Side-chain swaps in a nanobody against an Enterobacterales STAS domain-containing protein

The target is a STAS domain-containing protein from Enterobacterales, possibly one domain of it: MSDQLRWELKAEQLCLIGELERETLLPLWQQRELVMERVESIDVSALERVDSGGLALLVHLRQIAIRHGRKPRFTGINDKLNSLIALYNLQKIISSSD

The starting nanobody, numbered straight along its chain: QVQLQESGGGLVQPGGSLRLSCAASGTSVDFPWMGWYRQAPGKERELVASILSDGTTNYAESVEGRFTISRDNVKNTLYLQMNSLKPEDTAMYYCRDIVTGSWGQGTQVTVSS

Modelled complex:
């Protein structure tokens, strides 16, 4: 079976797990407003793969949190994801809180 | 399947302006991420500007303040307004649906005195 995107809400942290790609992201996209209602941080340490569609989703999730008056943090950004962020000039938008 | 067609390139003097258009047919996904890339002779293709469906934009440092990306969702058309053009902006410009990876055919922009 194909790999999937899963997520867990732990109070104010959204943990993303598995593959965040154009083929896997639609269930989260469809629920994005509900999922992001109280989220202050997004943990991406359990993501195995991310493509450009996945990056676009992360930007949208950040914008939702900002609309709710928050300064969302991304945690667990590894070197591979950092390189992808830099490739698309998103460092000012998606950066590690540490 | 997304198909992309660029237009609006041409020859312009330094300091001049051009507006590129990219007509898109076939929406890729519910939240498209569109961009303009350019490729100068002997160089790799580079991202110039991108825009997400919510209007969020991003620019390469070399063009910030001079170029403006925009989108008309009714016409399904992507634009790049290029002002204060420099010889270094000479390149083939490509429209891209970043989510699907689809490319347009390109339009040539030449800035020379």
């Amino acid at each position: 079976m194909s790999d999937q995107l899963r997520w867990e809400l732990k109070a104010e942290q959204l943990c993303l797990i598995g593959e965040l790609e154009r083929e896997t992201l639609l269930p989260l996209w469809q629920q994005r407003e509900l999922v992001m209602e109280r989220v202050e941080s997004i943990d991406v340490s359990a993501l195995e793969r991310v493509d450009s569609g996945g990056l676009a989703l992360l930007v949208h999730l950040r914008q939702i949190a900002i609309r709710h008056g928050r300064k969302p943090r991304f945690t667990g950004i590894n070197d591979k994801l950092n390189s992808l962020i830099a490739l698309y000039n998103l460092q000012k938008i998606i950066s590690s809180s540490d | 399947q997304v198909q992309l067609q660029e237009s609006g390139g041409g020859l312009v003097q330094p300091g001049g302006s051009l507006r590129l258009s990219c007509a898109a047919s076939g929406t890729s996904v519910d939240f498209p991420w569109m961009g303009w890339y350019r490729q100068a002779p002997g160089k790799e293709r580079e991202l110039v500007a991108s825009i997400l469906s919510d209007g969020t934009t991003n620019y390469a440092e070399s063009v910030e303040g001079r170029f403006t990306i925009s989108r008309d969702n009714v016409k399904n058309t992507l634009y790049l307004q290029m002002n204060s053009l420099k010889p270094e902006d000479t390149a083939m410009y490509y429209c891209r649906d970043i989510v699907t990876g689809s490319w347009g055919q390109g339009t040539q922009v030449t800035v020379s005195s």

None of these binders has been made or tested, so every structure and every effect on binding is a prediction.

Round 1. We assess Thr56→Gly in the binder's CDR2, and the variant is predicted to underperform the running best, which for now is the starting design. Neither version settles convincingly on the target, so we have no contacts to compare. Glycine removes the side chain and loosens the backbone, which may be a cost in itself. We keep threonine.

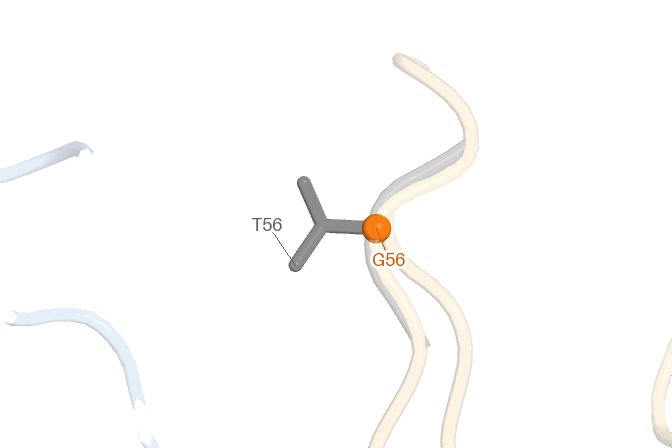
Thr56→Gly, with the old binder laid onto the new pose and no target residue near enough to draw; in close-ups the old side chain is gray, the new one orange and target residues blue. Throughout, dashed lines are the polar contacts of just the one model drawn; a bond that most other predictions lack is treated as absent in the text.

Round 2. For Phe31→Ser, in CDR1, the predicted annotation is affinity-reducing. A large aromatic ring gives way to a small hydroxyl side chain. The binder's placement is uncertain both before and after, so we cannot point to a lost contact, and phenylalanine stays.

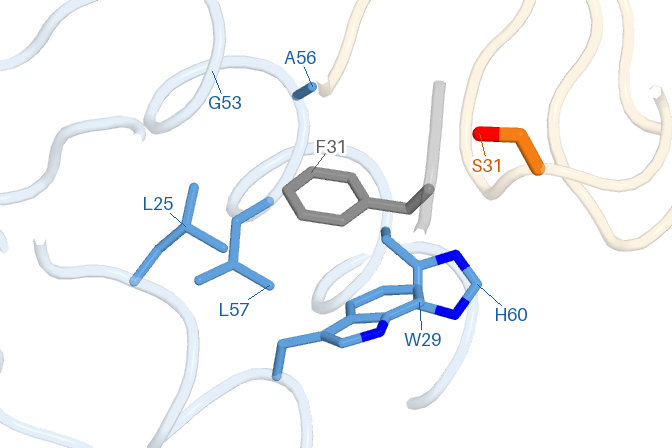
Phe31→Ser, shown with target residues Leu25, Trp29, Gly53, Ala56, Leu57 and His60.

Round 3. At the same position, Phe31→Asn weakens predicted binding to the target. Asparagine is larger than serine but still polar, and again no reliable pose emerges. The two results together suggest that the ring's bulk or hydrophobicity is useful, though we cannot say where it acts.

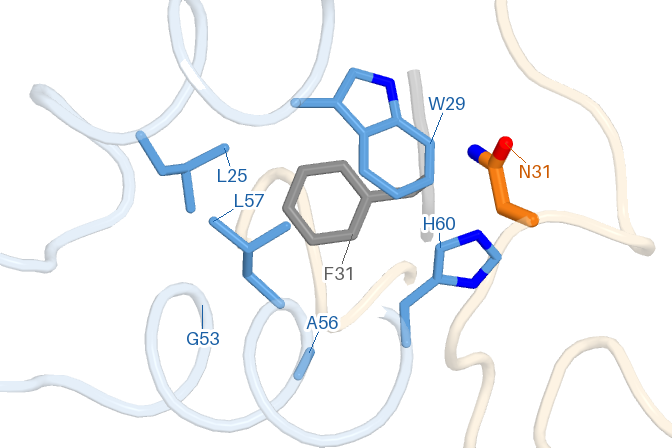
Phe31→Asn, shown with target residues Leu25, Trp29, Gly53, Ala56, Leu57 and His60.

Round 4. If you make Phe31→Val in CDR1 together with Val99→Glu in CDR3, predicted binding goes down. The first swap keeps a hydrophobic side chain but shrinks it, and the second introduces a negative charge. With two changes and no trustworthy pose, we cannot divide the blame. Both are dropped.

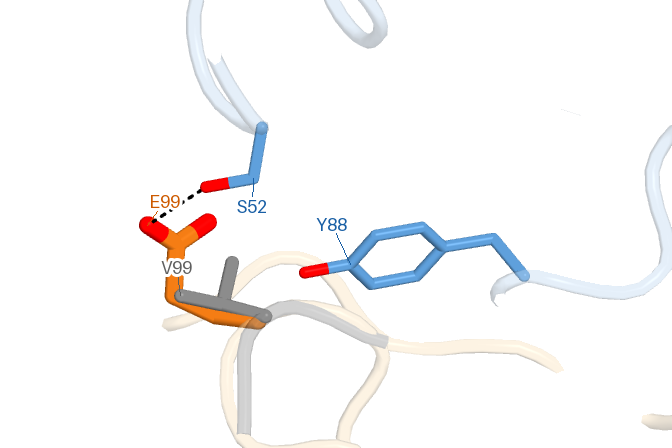
Val99→Glu, with the old binder laid onto the new pose, near target Ser52 and Tyr88.

Round 5. Given Arg96→Lys in CDR3, the binder's predicted binding drops. Lysine keeps the positive charge but lacks arginine's flat guanidinium group, so charge alone seems not to be enough here. The pose remains unresolved, and the starting design is still the running best.

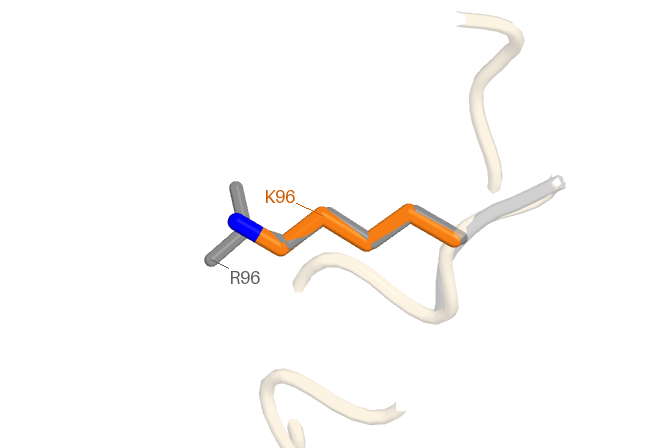
Arg96→Lys, with the old binder laid onto the new pose and no target residue within drawing distance.

Round 6. We assess Thr100→Tyr, also in CDR3, and the binder is predicted to outperform the running best. Now we have a pose we can read, and in it the new tyrosine lies against the target's loop residue Arg22. An aromatic ring offers arginine a broad face to rest on, which the short threonine cannot, and that may help anchor the loop. We carry Tyr100 forward.

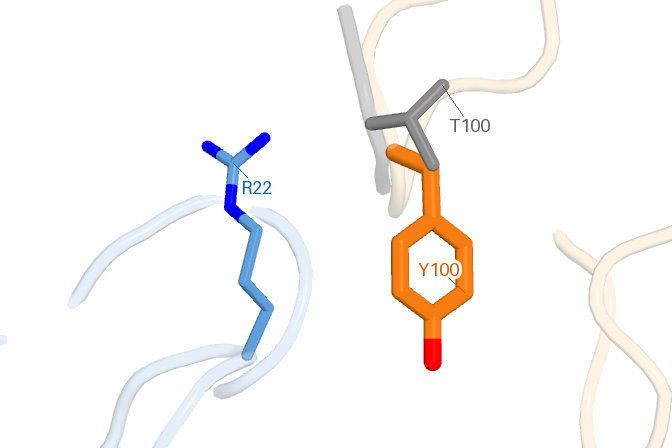
Thr100→Tyr, shown with target Arg22.

Round 7. The predicted annotation for Leu52→Phe, in CDR2, is strongly affinity-enhancing. Leucine touches the target's helical residues Val59 and His60. Phenylalanine keeps both and also reaches the target's Ala56 and Leu90, so the larger ring appears to fill this mostly hydrophobic patch more completely. Other contacts form as well. The binder's Asp30 hydrogen-bonds to target Trp29, its Pro32 backbone hydrogen-bonds to target His60, and its Asp54 settles against target Gln63. The running best now carries Phe52 and Tyr100.

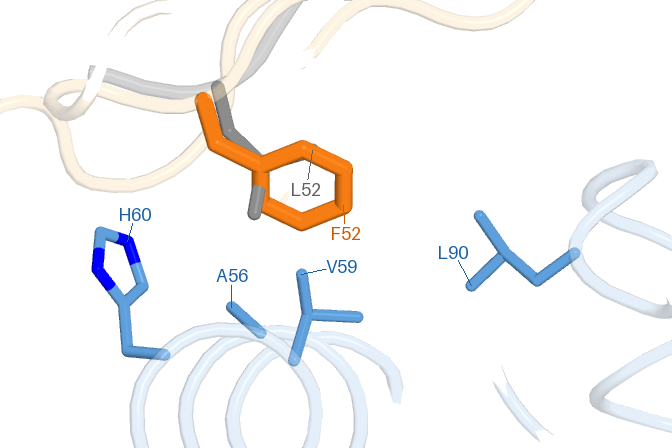
Leu52→Phe, shown with target Ala56, Val59, His60 and Leu90.

Round 8. Arg96→Leu, in CDR3, greatly weakens predicted binding. Arginine only grazes the target's Tyr88, and leucine makes fuller contact with it, but the whole binder shifts. In the new pose, binder Tyr37 hydrogen-bonds to the backbone of target Tyr88, while binder Asp54 meets target Trp29 and forms a salt bridge with target Arg32. The price is both CDR1 hydrogen bonds, from Asp30 and Pro32, and the contact between binder Trp33 and target Ser52. A better local fit seems a poor trade for the earlier arrangement, and we keep arginine.

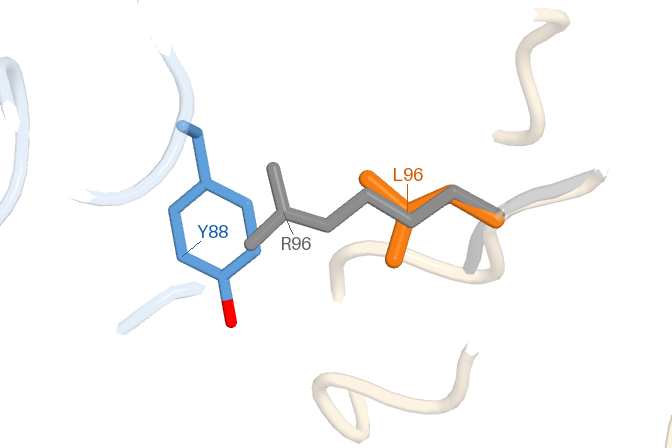
Arg96→Leu, with the old binder laid onto the new pose, beside target Tyr88.

Round 9. If you make Asp54→Arg in CDR2, predicted binding goes down sharply. Aspartate rests against the target's His60 and Gln63. Arginine keeps the His60 contact, gives up Gln63 and brings its positive charge close to the target's Arg32. Repulsion between the two arginines is a plausible cause, and the bond from binder Asp30 to target Trp29 disappears too. Aspartate stays.

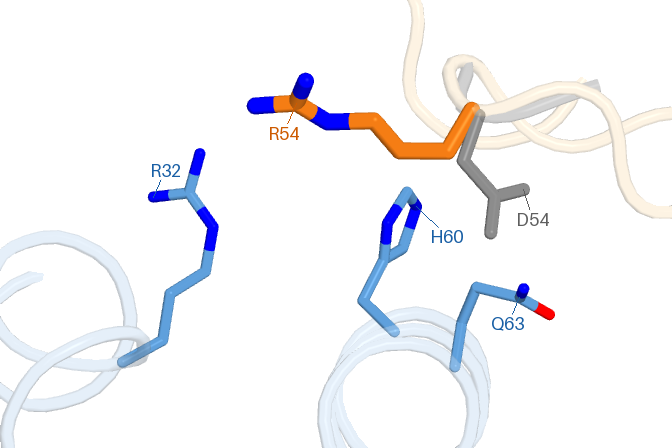
Asp54→Arg, shown with target Arg32, His60 and Gln63.

Round 10. With Arg96→Asn, predicted binding to the target drops. The light touch on target Tyr88 is gone, and asparagine finds no lasting partner. Binder Glu64 gains a salt bridge to target Lys92, but both CDR1 hydrogen bonds are lost, along with the contact between binder Phe52 and target His60. Lysine, leucine and asparagine have now all fallen short of arginine. Since it has so little direct contact, we might infer that it supports the shape of the binder's loops, and we leave it in place.

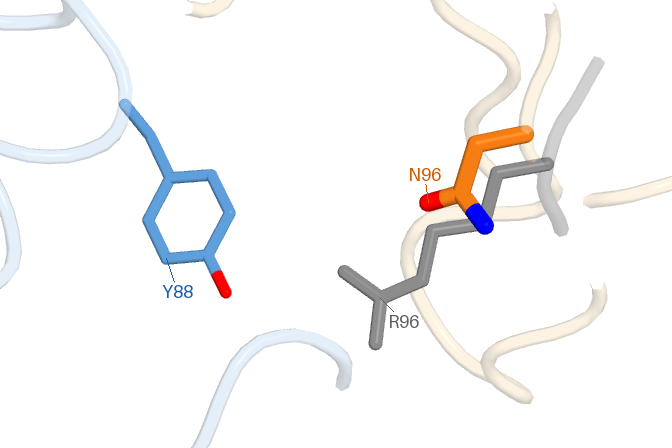
Arg96→Asn, shown with target Tyr88.

Round 11. We assess Ile98→Val in CDR3, and the binder is predicted to underperform the running best by a wide margin. Both residues make a backbone hydrogen bond to the target's Ser52 and lean on its Tyr88. The only contact lost is elsewhere, between binder Asp30 and target Trp29. Valine is one carbon smaller and may fit less snugly, but the local contacts do not explain so large an effect. We keep isoleucine.

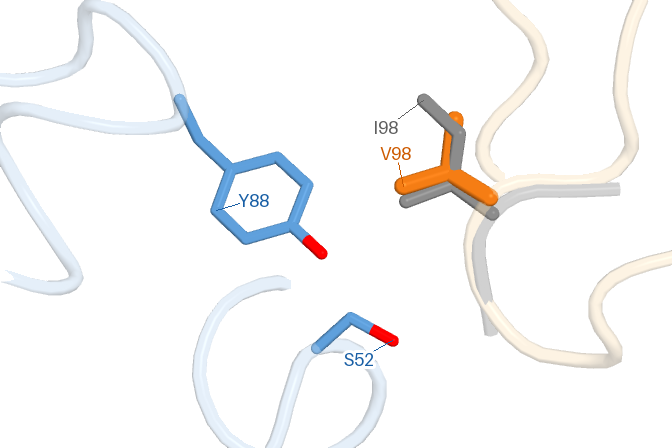
Ile98→Val, shown with target Ser52 and Tyr88.

Round 12. For Tyr59→His in CDR2 combined with Val99→Tyr in CDR3, the predicted annotation is strongly affinity-reducing. The binder's Tyr59 just brushes target Asn89, and histidine holds no steady contact. At position 99, tyrosine still touches target Gly53 and now lies against target Arg22, but the backbone hydrogen bond that valine makes to Arg22 is gone. So are both CDR1 hydrogen bonds and the contact of binder Phe52 with target His60. The bulky ring may be crowding the interface, although we cannot separate the two swaps. Neither is kept.

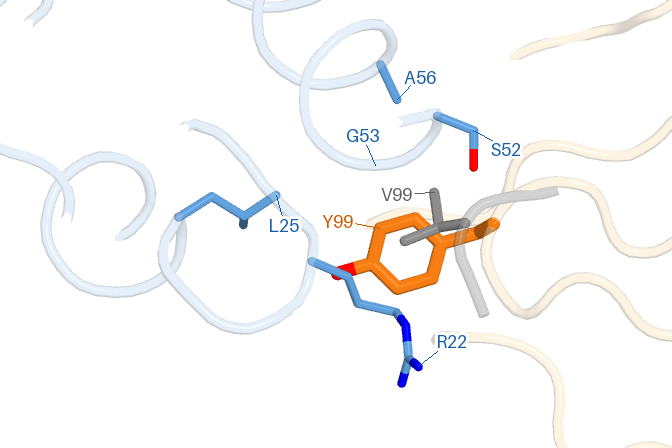
Val99→Tyr, shown with target Arg22, Leu25, Ser52, Gly53 and Ala56.

Round 13. Thr56→Ser, in CDR2, weakens predicted binding considerably. Either hydroxyl can hydrogen-bond to the target's Gln63, so that bond survives. Nearby, however, binder Asn58 loses its hydrogen bonds to the backbone of target Tyr88 and Asn89. The Asp30 bond to target Trp29 also goes, and a salt bridge from binder Glu64 to target Lys92 does not make up the difference. Recall that glycine also does worse here. Threonine's branched side chain may steady the loop in a way neither smaller residue can, and it stays.

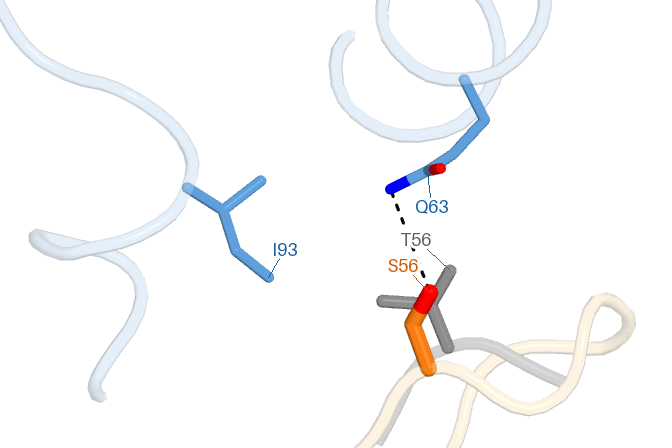
Thr56→Ser, shown with target Gln63 and Ile93.

Round 14. If you make Trp33→Ala in CDR1 along with Val99→Asp in CDR3, predicted binding goes down steeply. In the running best, the tryptophan spreads across the target's Ser52, Leu55, Ala56, Tyr88 and Leu90, while the valine sits against target Gly53 and bonds through its backbone to target Arg22. After the swaps, the binder no longer has a dependable pose. Removing so much hydrophobic surface is an obvious suspect, but placing a charge against Gly53 could also hurt. We discard the pair.

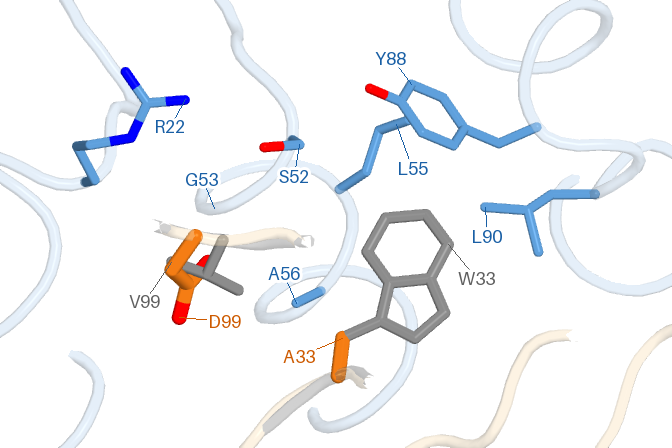
Val99→Asp and Trp33→Ala, with the variant laid onto the earlier design's pose, among target Arg22, Ser52, Gly53, Leu55, Ala56, Tyr88 and Leu90.

Round 15. Given Tyr100→His in CDR3, predicted binding drops substantially. Tyrosine rests on the target's Arg22, whereas histidine keeps no stable contact with the target, and both CDR1 hydrogen bonds vanish as well. Histidine is aromatic, but its ring is smaller and more polar. Taken with the original threonine, this suggests that Arg22 is better served by a broad aromatic face. Tyrosine remains.

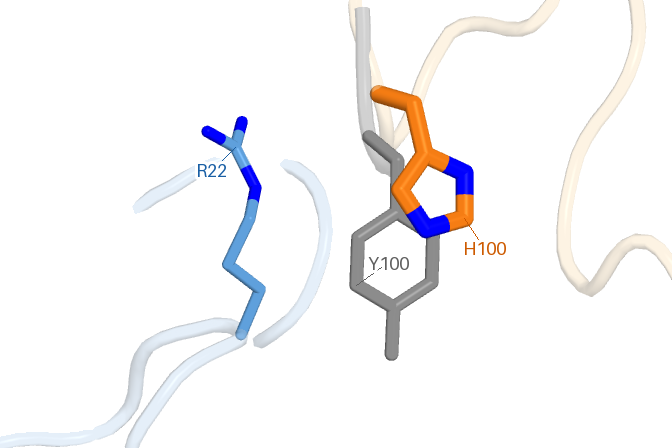
Tyr100→His, shown with target Arg22.

Round 16. We assess Thr57→Pro in CDR2 together with Val99→Thr in CDR3, and the binder is predicted to outperform the running best. Thr57 has only a glancing contact with target Ile93, and proline has no steady one. Threonine at 99, close to valine in size and shape, preserves the backbone bond to target Arg22 and the contact with target Gly53. Elsewhere, binder Asp54 leaves target His60, and binder Arg96 comes near the like charge of target Arg22. These contacts do not explain the gain. Proline may stiffen CDR2, or threonine may suit its partly polar surroundings, but neither swap is tried alone. We carry both forward.

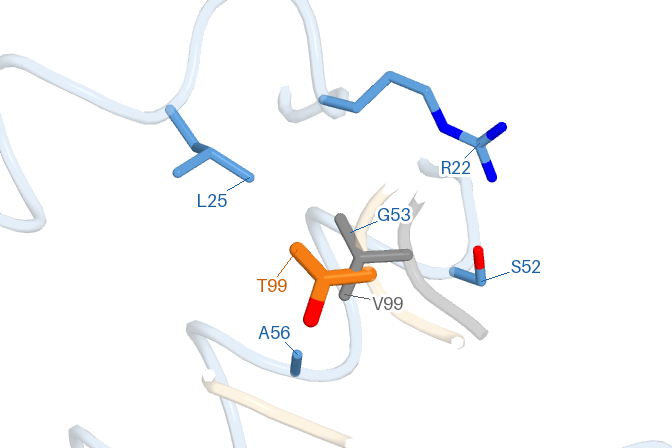
Val99→Thr, shown with target Arg22, Leu25, Ser52, Gly53 and Ala56.

That gives us the best design overall, with Leu52→Phe, Thr57→Pro, Val99→Thr and Thr100→Tyr. It is predicted to bind far better than the start, and its modelled interface is a confident one.

Its sequence is: QVQLQESGGGLVQPGGSLRLSCAASGTSVDFPWMGWYRQAPGKERELVASIFSDGTPNYAESVEGRFTISRDNVKNTLYLQMNSLKPEDTAMYYCRDITYGSWGQGTQVTVSS

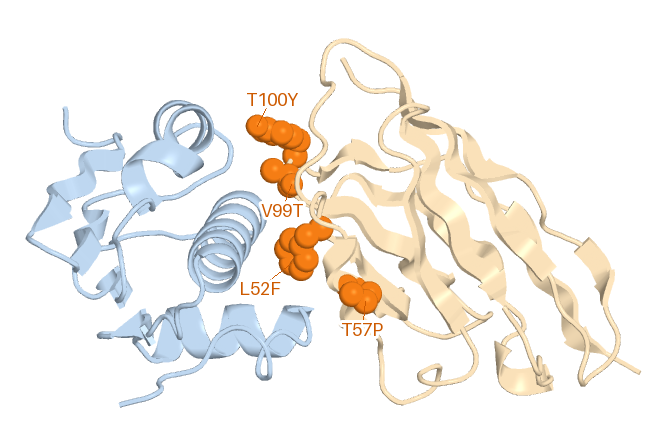
The whole final complex, with the target pale blue, the binder pale orange and the side chains that differ from the start as orange spheres.

So what does this target want from a binder? The predictions favor large aromatic side chains over its hydrophobic patch. Binder Phe52 covers target Ala56, Val59, His60 and Leu90, and binder Trp33 covers the adjoining surface out to target Tyr88, although Trp33 is never swapped alone. Binder Ile98 and the framework residue Leu47 also meet Tyr88. At the target's Arg22, the predictions favor tyrosine at binder position 100, next to a compact, uncharged residue at 99, with both making backbone hydrogen bonds to that arginine.

Around this core, the favored design holds a set of hydrogen bonds: binder Asp30 to target Trp29, the binder's Pro32 backbone and Ser53 to target His60, binder Thr56 to target Gln63, binder Asn58 to the backbone of target Tyr88 and Asn89, and the binder's Ile98 backbone to target Ser52. The Asp30 bond is lost again and again in variants predicted to bind less well, though it may be a sign of good seating more than its cause.

The predictions argue against a positive charge at binder position 54, near target Arg32, and against replacing the binder's Arg96 or Phe31. They also disfavor trimming its Thr56, Ile98 or Tyr100, however conservative the swap looks. Bulky or acidic residues at 99 appear only in pairs that fare worse, so they call for caution. And a new salt bridge or a closer local contact earns no predicted gain here when the established hydrogen bonds are lost with it.